# Substitutions in a minibinder against a Sharpea acetyltransferase

The target is an acetyltransferase (GNAT) domain-containing protein from Sharpea, possibly just one domain of it.

Target sequence: MLQSEKVKANQREVIELYHSCFPPEEKFPFDQLMNLSARRDVEFLAYYDHQMFVGFTFSIIGPQSVFVLYFAVNQKLRNKGYGSEILKLLKERYEKAINLNIEALDPSSSNINERLRRYVFYKKNGFMNTHYKLLLAHGEYAILSTPGFDMESYKKTIQILDKQLPEIK

Starting binder, 80 residues: MSFKEIMKLLAIIFVQKLLNTDEEELDEAFDEIMAEIKKFIKEYSSDESDDDDEFELNSEFISYLIYFLENYEDVARFFN

In silico complex, binder last:
């Protein structure tokens, strides 16, 4: 059973994984994430198998849905079921529709195989394609959700980010 | 069955295979599927086809795979 703890200031393993998993255009300064994590509607969690760090999530908790902004599994521990266990814990913790964005499936993209693997992973974990897509400055993203997706709930949750992290648009 | 109909059928089978593959084996399963499709397309295209034809056929297969992945709930009814 994985244990979760709030991410601590200067937690090197989280900072390193964050830097390695997300491209610069998707990343806010780590200090901004730490500042946001003090809010009641933000949860920045590290996950452990006993004392072994397995990954982290950064989530915005809206009134009717939860948006996972960042989710990463320790690269050395990939393909061992830890990602699925974290998603199971999120679904149990919030009891709300969980929303997230992934790069859209584009047959012509140079990383289409990586996008497909990610899509299959989420689908196996109960996420469905909402068929909404977002065109952001650096690419097109699909919105995936567990059952109960509502676009207005998604927008309300994202507005929390827009007020606190205005550069996400 | 035509070649395109065979590719659609393979895409459905591969979607089901991927969705039923344990997380520990997914990367290997993806690699095997992509290699199998590449070989199938190459054998269909004959010795005289160029690389652009193979690229277009592979892209078409990936498009079928995407379509079925995104609409699997509807497609799954046909497997019962």
């Amino acid at each position: 059973m994985l244990q979760s703890e709030k991410v601590k200031a200067n937690q090197r393993e989280v900072i390193e994984l964050y830097h390695s998993c997300f491209p610069p255009e998707e990343k806010f300064p780590f200090d901004q994430l730490m500042n946001l994590s003090a809010r009641r509607d933000v949860e920045f969690l590290a996950y452990y198998d006993h004392q072994m760090f397995v990954g982290f999530t950064f989530s915005i908790i809206g009134p009717q849905s939860v948006f996972v902004l960042y989710f990463a599994v320790n690269q050395k521990l990939r393909n061992k079921g830890y990602g699925s266990e974290i998603l199971k814990l999120l679904k149990e913790r919030y009891e709300k529709a969980i929303n997230l964005n992934i790069e859209a499936l584009d047959p012509s993209s140079s990383n289409i195989n990586e996008r497909l693997r990610r899509y299959v992973f989420y689908k196996k974990n109960g996420f469905m394609n909402t068929h909404y897509k977002l065109l952001l400055a650096h690419g097109e993203y699909a919105i995936l959700s567990t059952p109960g997706f509502d676009m207005e709930s998604y927008k309300k949750t994202i507005q929390i980010l827009d007020k606190q992290l205005p550069e996400i648009k | 069955m035509s070649f395109k109909e065979i590719m659609k059928l393979l895409a459905i089978i591969f979607v089901q295979k991927l969705l039923n593959t344990d997380e520990e084996e997914l990367d290997e399963a993806f690699d095997e599927i992509m290699a199998e499709i590449k070989k199938f397309i190459k054998e269909y295209s004959s010795d005289e086809s160029d690389d652009d034809d193979e690229f277009e056929l592979n892209s078409e297969f990936i498009s079928y795979l995407i379509y079925f992945l995104e609409n699997y709930e509807d497609v799954a009814r046909f497997f019962n």

The target site combines nonpolar residues (L105, P107, L116, V120) with basic ones (R117, K123, K124). All structures and outcomes here come from computed interfaces, not from measurements.

## E24G/E70A

Q: Is E24G/E70A likely to improve, impair or maintain binding?

A: It likely impairs binding severely, so the starting design stays. In binder helix 3, E70 lies against target L105 and Y119 and hydrogen-bonds to N129, whereas alanine only grazes Y119. Binder loop position 24 has little contact either way, and binder L18 loses target V120. Truncating E70 is a plausible cause, though glycine may also loosen the loop.

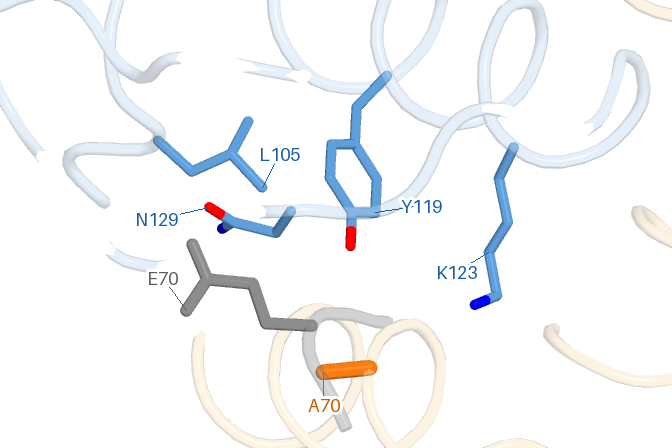
Binder E70A, old side chain gray and new orange, with target L105, Y119, K123 and N129 in blue. These views use one predicted model apiece and draw its polar contacts as dashes; the text follows the consensus of the predictions, so the two can differ.

## D31T/E70R

Q: What happens to affinity when D31T/E70R enters the binder?

A: Predicted affinity falls sharply, and the pair is dropped. Threonine cannot reproduce the salt bridge from D31, in binder helix 2, to target R117. Arginine reverses the charge facing target L105, Y119 and N129. The design cannot be placed reliably, so its contacts are unknown and neither substitution can be singled out.

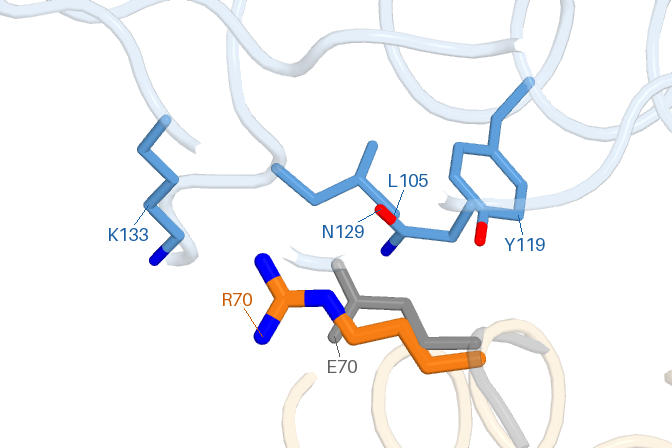
Binder E70R with target L105, Y119, N129 and K133.

## F30I

Q: Is binding preserved in the F30I design?

A: It is predicted to be preserved and improved, making this the best design so far. In binder helix 2, isoleucine keeps phenylalanine's contacts with target L116 and R117 and adds N113. Binder D31 trades its salt bridge with target R117 for a hydrogen bond to N113, binder L26 shifts from target K124 to R117, and binder I62 loses target I112. The smaller, branched side chain may seat better against the target helix.

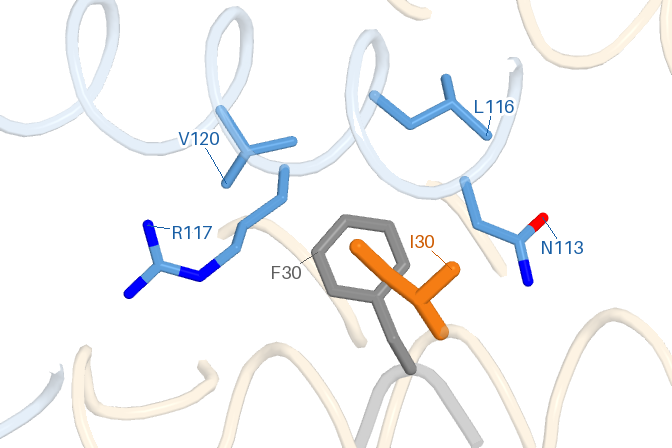
Binder F30I with target N113, L116, R117 and V120.

## L18D/E24Y

Q: Does binding rise after L18D/E24Y?

A: No, predicted binding falls steeply, and neither substitution is kept. Beforehand, L18 in binder helix 1 rests on target V120, and binder E24 on target N79. No dependable arrangement emerges afterward. A charge beside valine could be costly, as could a bulky ring in the loop.

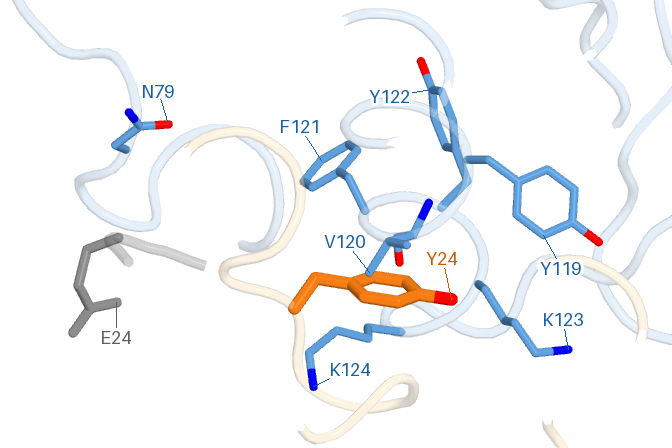
Binder E24Y, overlaid on the earlier design's pose, with target N79 and Y119 through K124.

## K8I/E24D

Q: Is K8I/E24D a good or bad idea for binding?

A: Neither, really: predicted binding holds steady, and the pair is not carried forward. Position 8, in binder helix 1, has no lasting target contact with either side chain. Binder D24 keeps the negative charge and the contact with target N79.

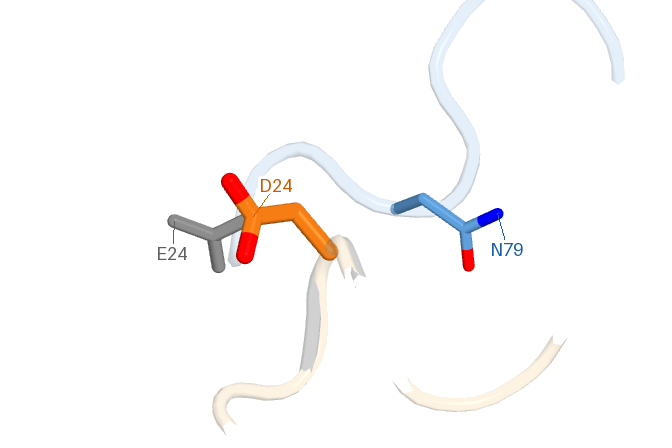
Binder E24D with target N79.

## S59N

Q: Would you expect S59N to improve, impair or maintain binding?

A: It likely maintains binding, and serine stays. In binder helix 3, S59 only brushes target P107. The larger asparagine makes fuller contact, without an evident benefit.

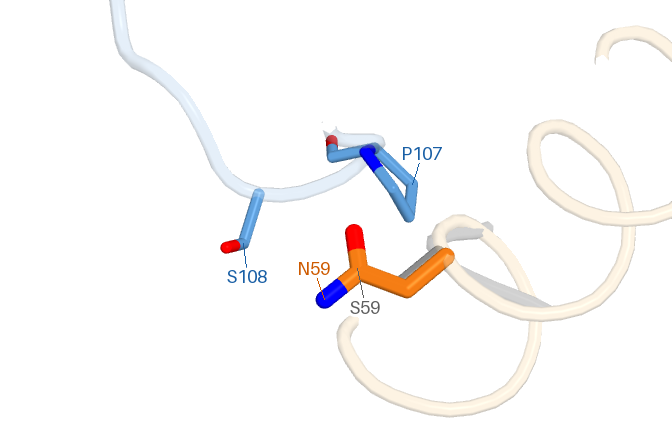
Binder S59N with target P107 and S108.

## D27W/L69Q

Q: How does affinity respond to D27W/L69Q?

A: Computed affinity plunges, and both are discarded. D27, in binder helix 2, hydrogen-bonds to target N79 and pairs with R117. L69, in binder helix 3, sits against target Y119 and V120. The new complex is too uncertain to read, but removing the charge, making a nonpolar contact polar, or both could explain the loss.

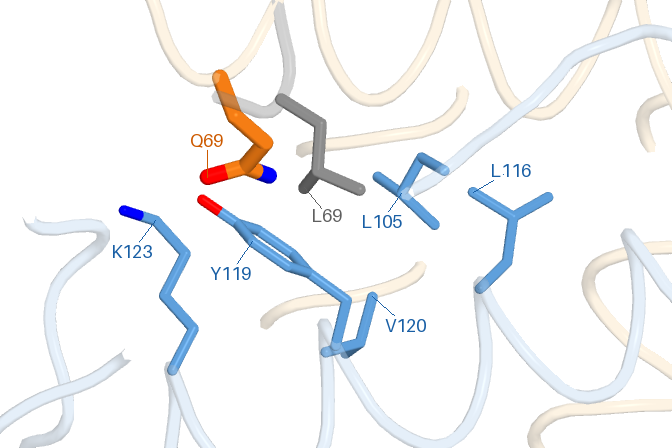
Binder L69Q, overlaid on the earlier design's pose, with target L105, L116, Y119, V120 and K123.

## D52E

Q: Does D52E strengthen binding?

A: No, predicted binding stays flat, and aspartate remains. Neither acid at this position in binder helix 3 consistently reaches the target, so the extra length presumably matters little.

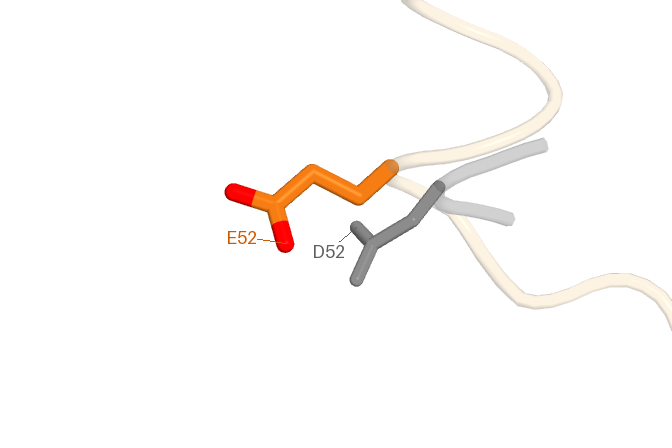
Binder D52E, with no target residue near enough to draw.

## T21G/L26I

Q: Is T21G/L26I a good or bad move for binding?

A: Neither: modelled binding is about level, so the best design so far stands. The binder's loop residue 21 bonds to target K124 through the backbone, which glycine can also do. In binder helix 2, I26 keeps target R117 and V120 and adds F121 and K124. Binder L18 gains a backbone hydrogen bond to target K124, while binder D31 loses its bond to target N113. These changes may cancel.

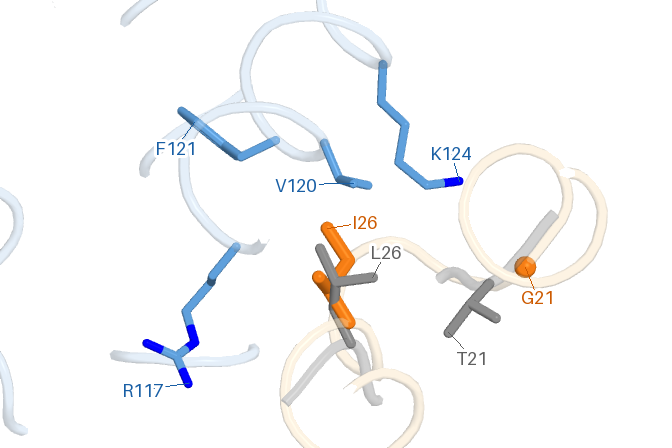
Binder T21G/L26I with target R117, V120, F121 and K124.

## L18V

Q: Should L18V improve, impair or maintain binding?

A: It likely impairs binding greatly, so leucine stays. Valine still touches target V120 and adds a backbone hydrogen bond to K124. Despite some gains elsewhere, binder L19 loses target K123, and binder I30 leaves target N113 and L116 for V120. The shorter side chain may shift how the helices sit.

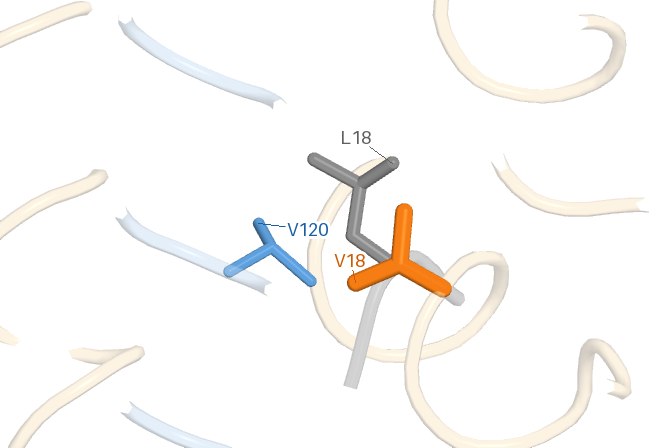
Binder L18V with target V120.

## K8I/L19E

Q: What happens to affinity with K8I/L19E?

A: Predicted affinity rises, and both join F30I in the best design so far. Binder position 8 still lacks a stable target contact. In binder helix 1, E19 gives up leucine's contact with target K123 but keeps the backbone hydrogen bond to K124. Binder L18 trades target V120 for a backbone bond to K124, while binder L26 and F55 gain target K124 and S108, respectively. Binder E73 loses its salt bridge to target K123.

Glutamate may suit the nearby lysines, although it shows no salt bridge. Neither substitution appears alone, so the credit belongs to the pair.

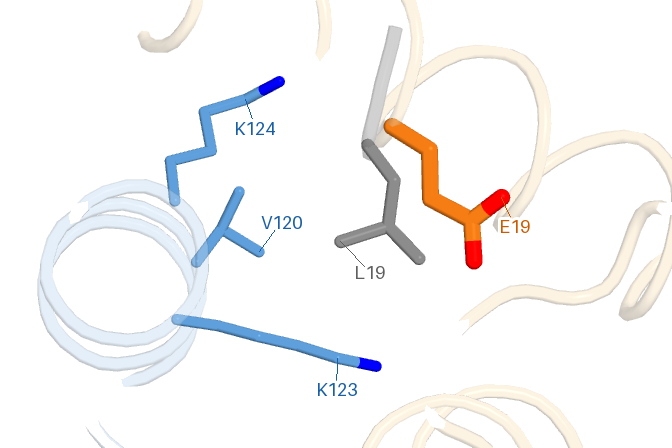
Binder L19E with target V120, K123 and K124.

## S59N on K8I/L19E/F30I

Q: Is binding preserved with S59N in this background?

A: No, predicted binding is greatly reduced, and serine stays. Binder S59 skims target P107 and S108, whereas asparagine presses against both. Binder F55 loses target S108, and binder S63 loses target P107. Asparagine is tolerated in the earlier background, so it may crowd this loop only once F55 has settled there.

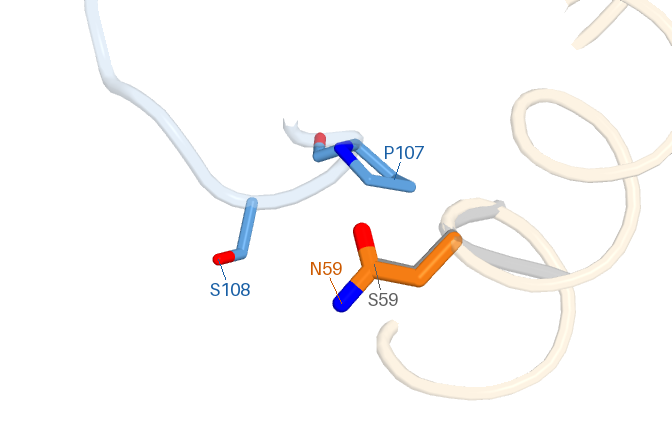
Binder S59N with target P107 and S108.

## I62T

Q: Does binding increase after I62T?

A: No, it is predicted to fall heavily, and isoleucine is retained. In binder helix 3, both side chains contact target P107, but with threonine, binder M34 loses target I112. A smaller, more polar residue probably weakens this nonpolar cluster.

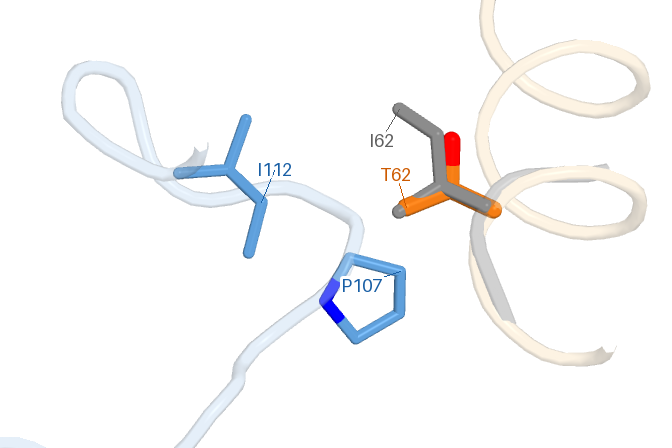
Binder I62T with target P107 and I112.

## E56K

Q: Is E56K a good or bad idea for binding?

A: Predicted binding drops, so glutamate stays. Neither side chain at this position in binder helix 3 holds a target contact, so contacts do not explain the result. Longer-range repulsion from the basic site is one possibility.

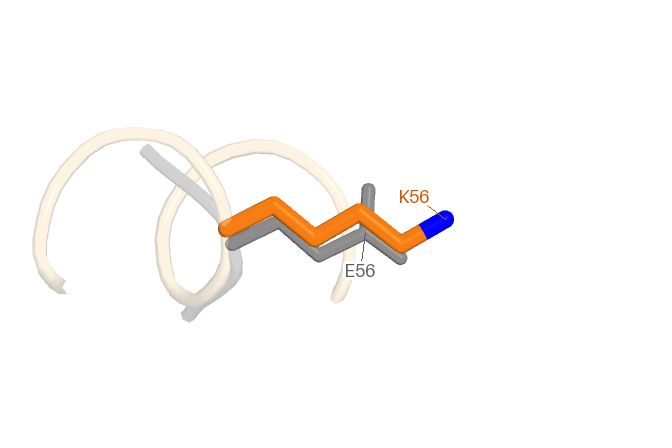
Binder E56K, with no target residue near enough to draw.

## E24D

Q: Is E24D alone likely to improve, impair or maintain binding?

A: It likely impairs binding and is not kept. Both acids reach from the binder loop to target N79, leaving the decline unexplained. The earlier neutral result comes with K8I added and L19 present, so context may matter.

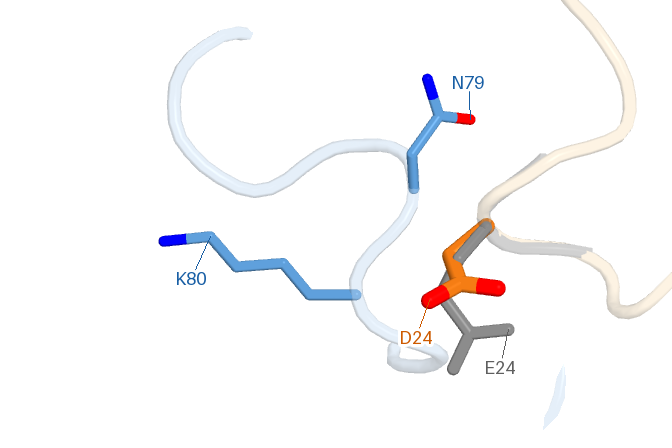
Binder E24D with target N79 and K80.

## K8I/L19E/F30I

The best design overall carries K8I/L19E/F30I. Its interface is confidently modelled, and it is predicted to bind far better than the start.

Final sequence: MSFKEIMILLAIIFVQKLENTDEEELDEAIDEIMAEIKKFIKEYSSDESDDDDEFELNSEFISYLIYFLENYEDVARFFN

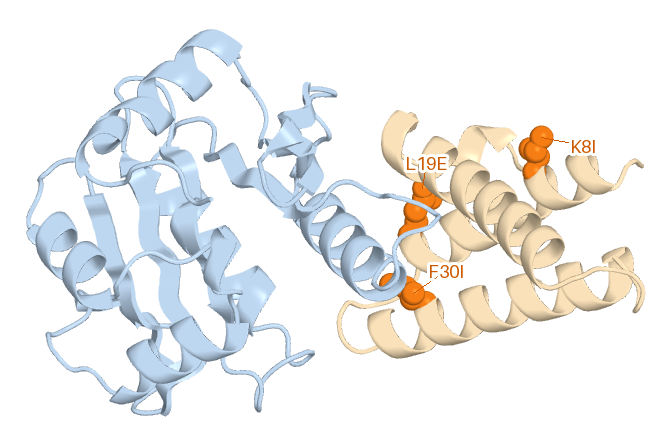
The final complex, target pale blue and binder pale orange, with the K8I/L19E/F30I side chains as orange spheres.

## What this target wants

The predictions favor a nonpolar core: binder I30 against target N113, L116 and R117, binder I62 and I66 against target P107, and binder L26 and L69 around target V120. Isoleucine is preferred to phenylalanine at binder position 30, and leucine to valine at 18.

Around that core they favor acidic side chains, with binder D27 pairing with target R78 and R117, binder D31 bonding to target N113, and binder E70 lying along target L105 and Y119. Support for these acids, and for binder E19 and L69, comes from paired substitutions. Binder positions 18, 19 and 21 hold target K124 through backbone hydrogen bonds.

In the binder, the predictions argue against threonine at 62, lysine at 56 and, in the final background, asparagine at 59 or aspartate at 24. Extra contacts alone do not ensure a predicted gain, and a tolerated substitution needs rechecking whenever the rest of the binder changes.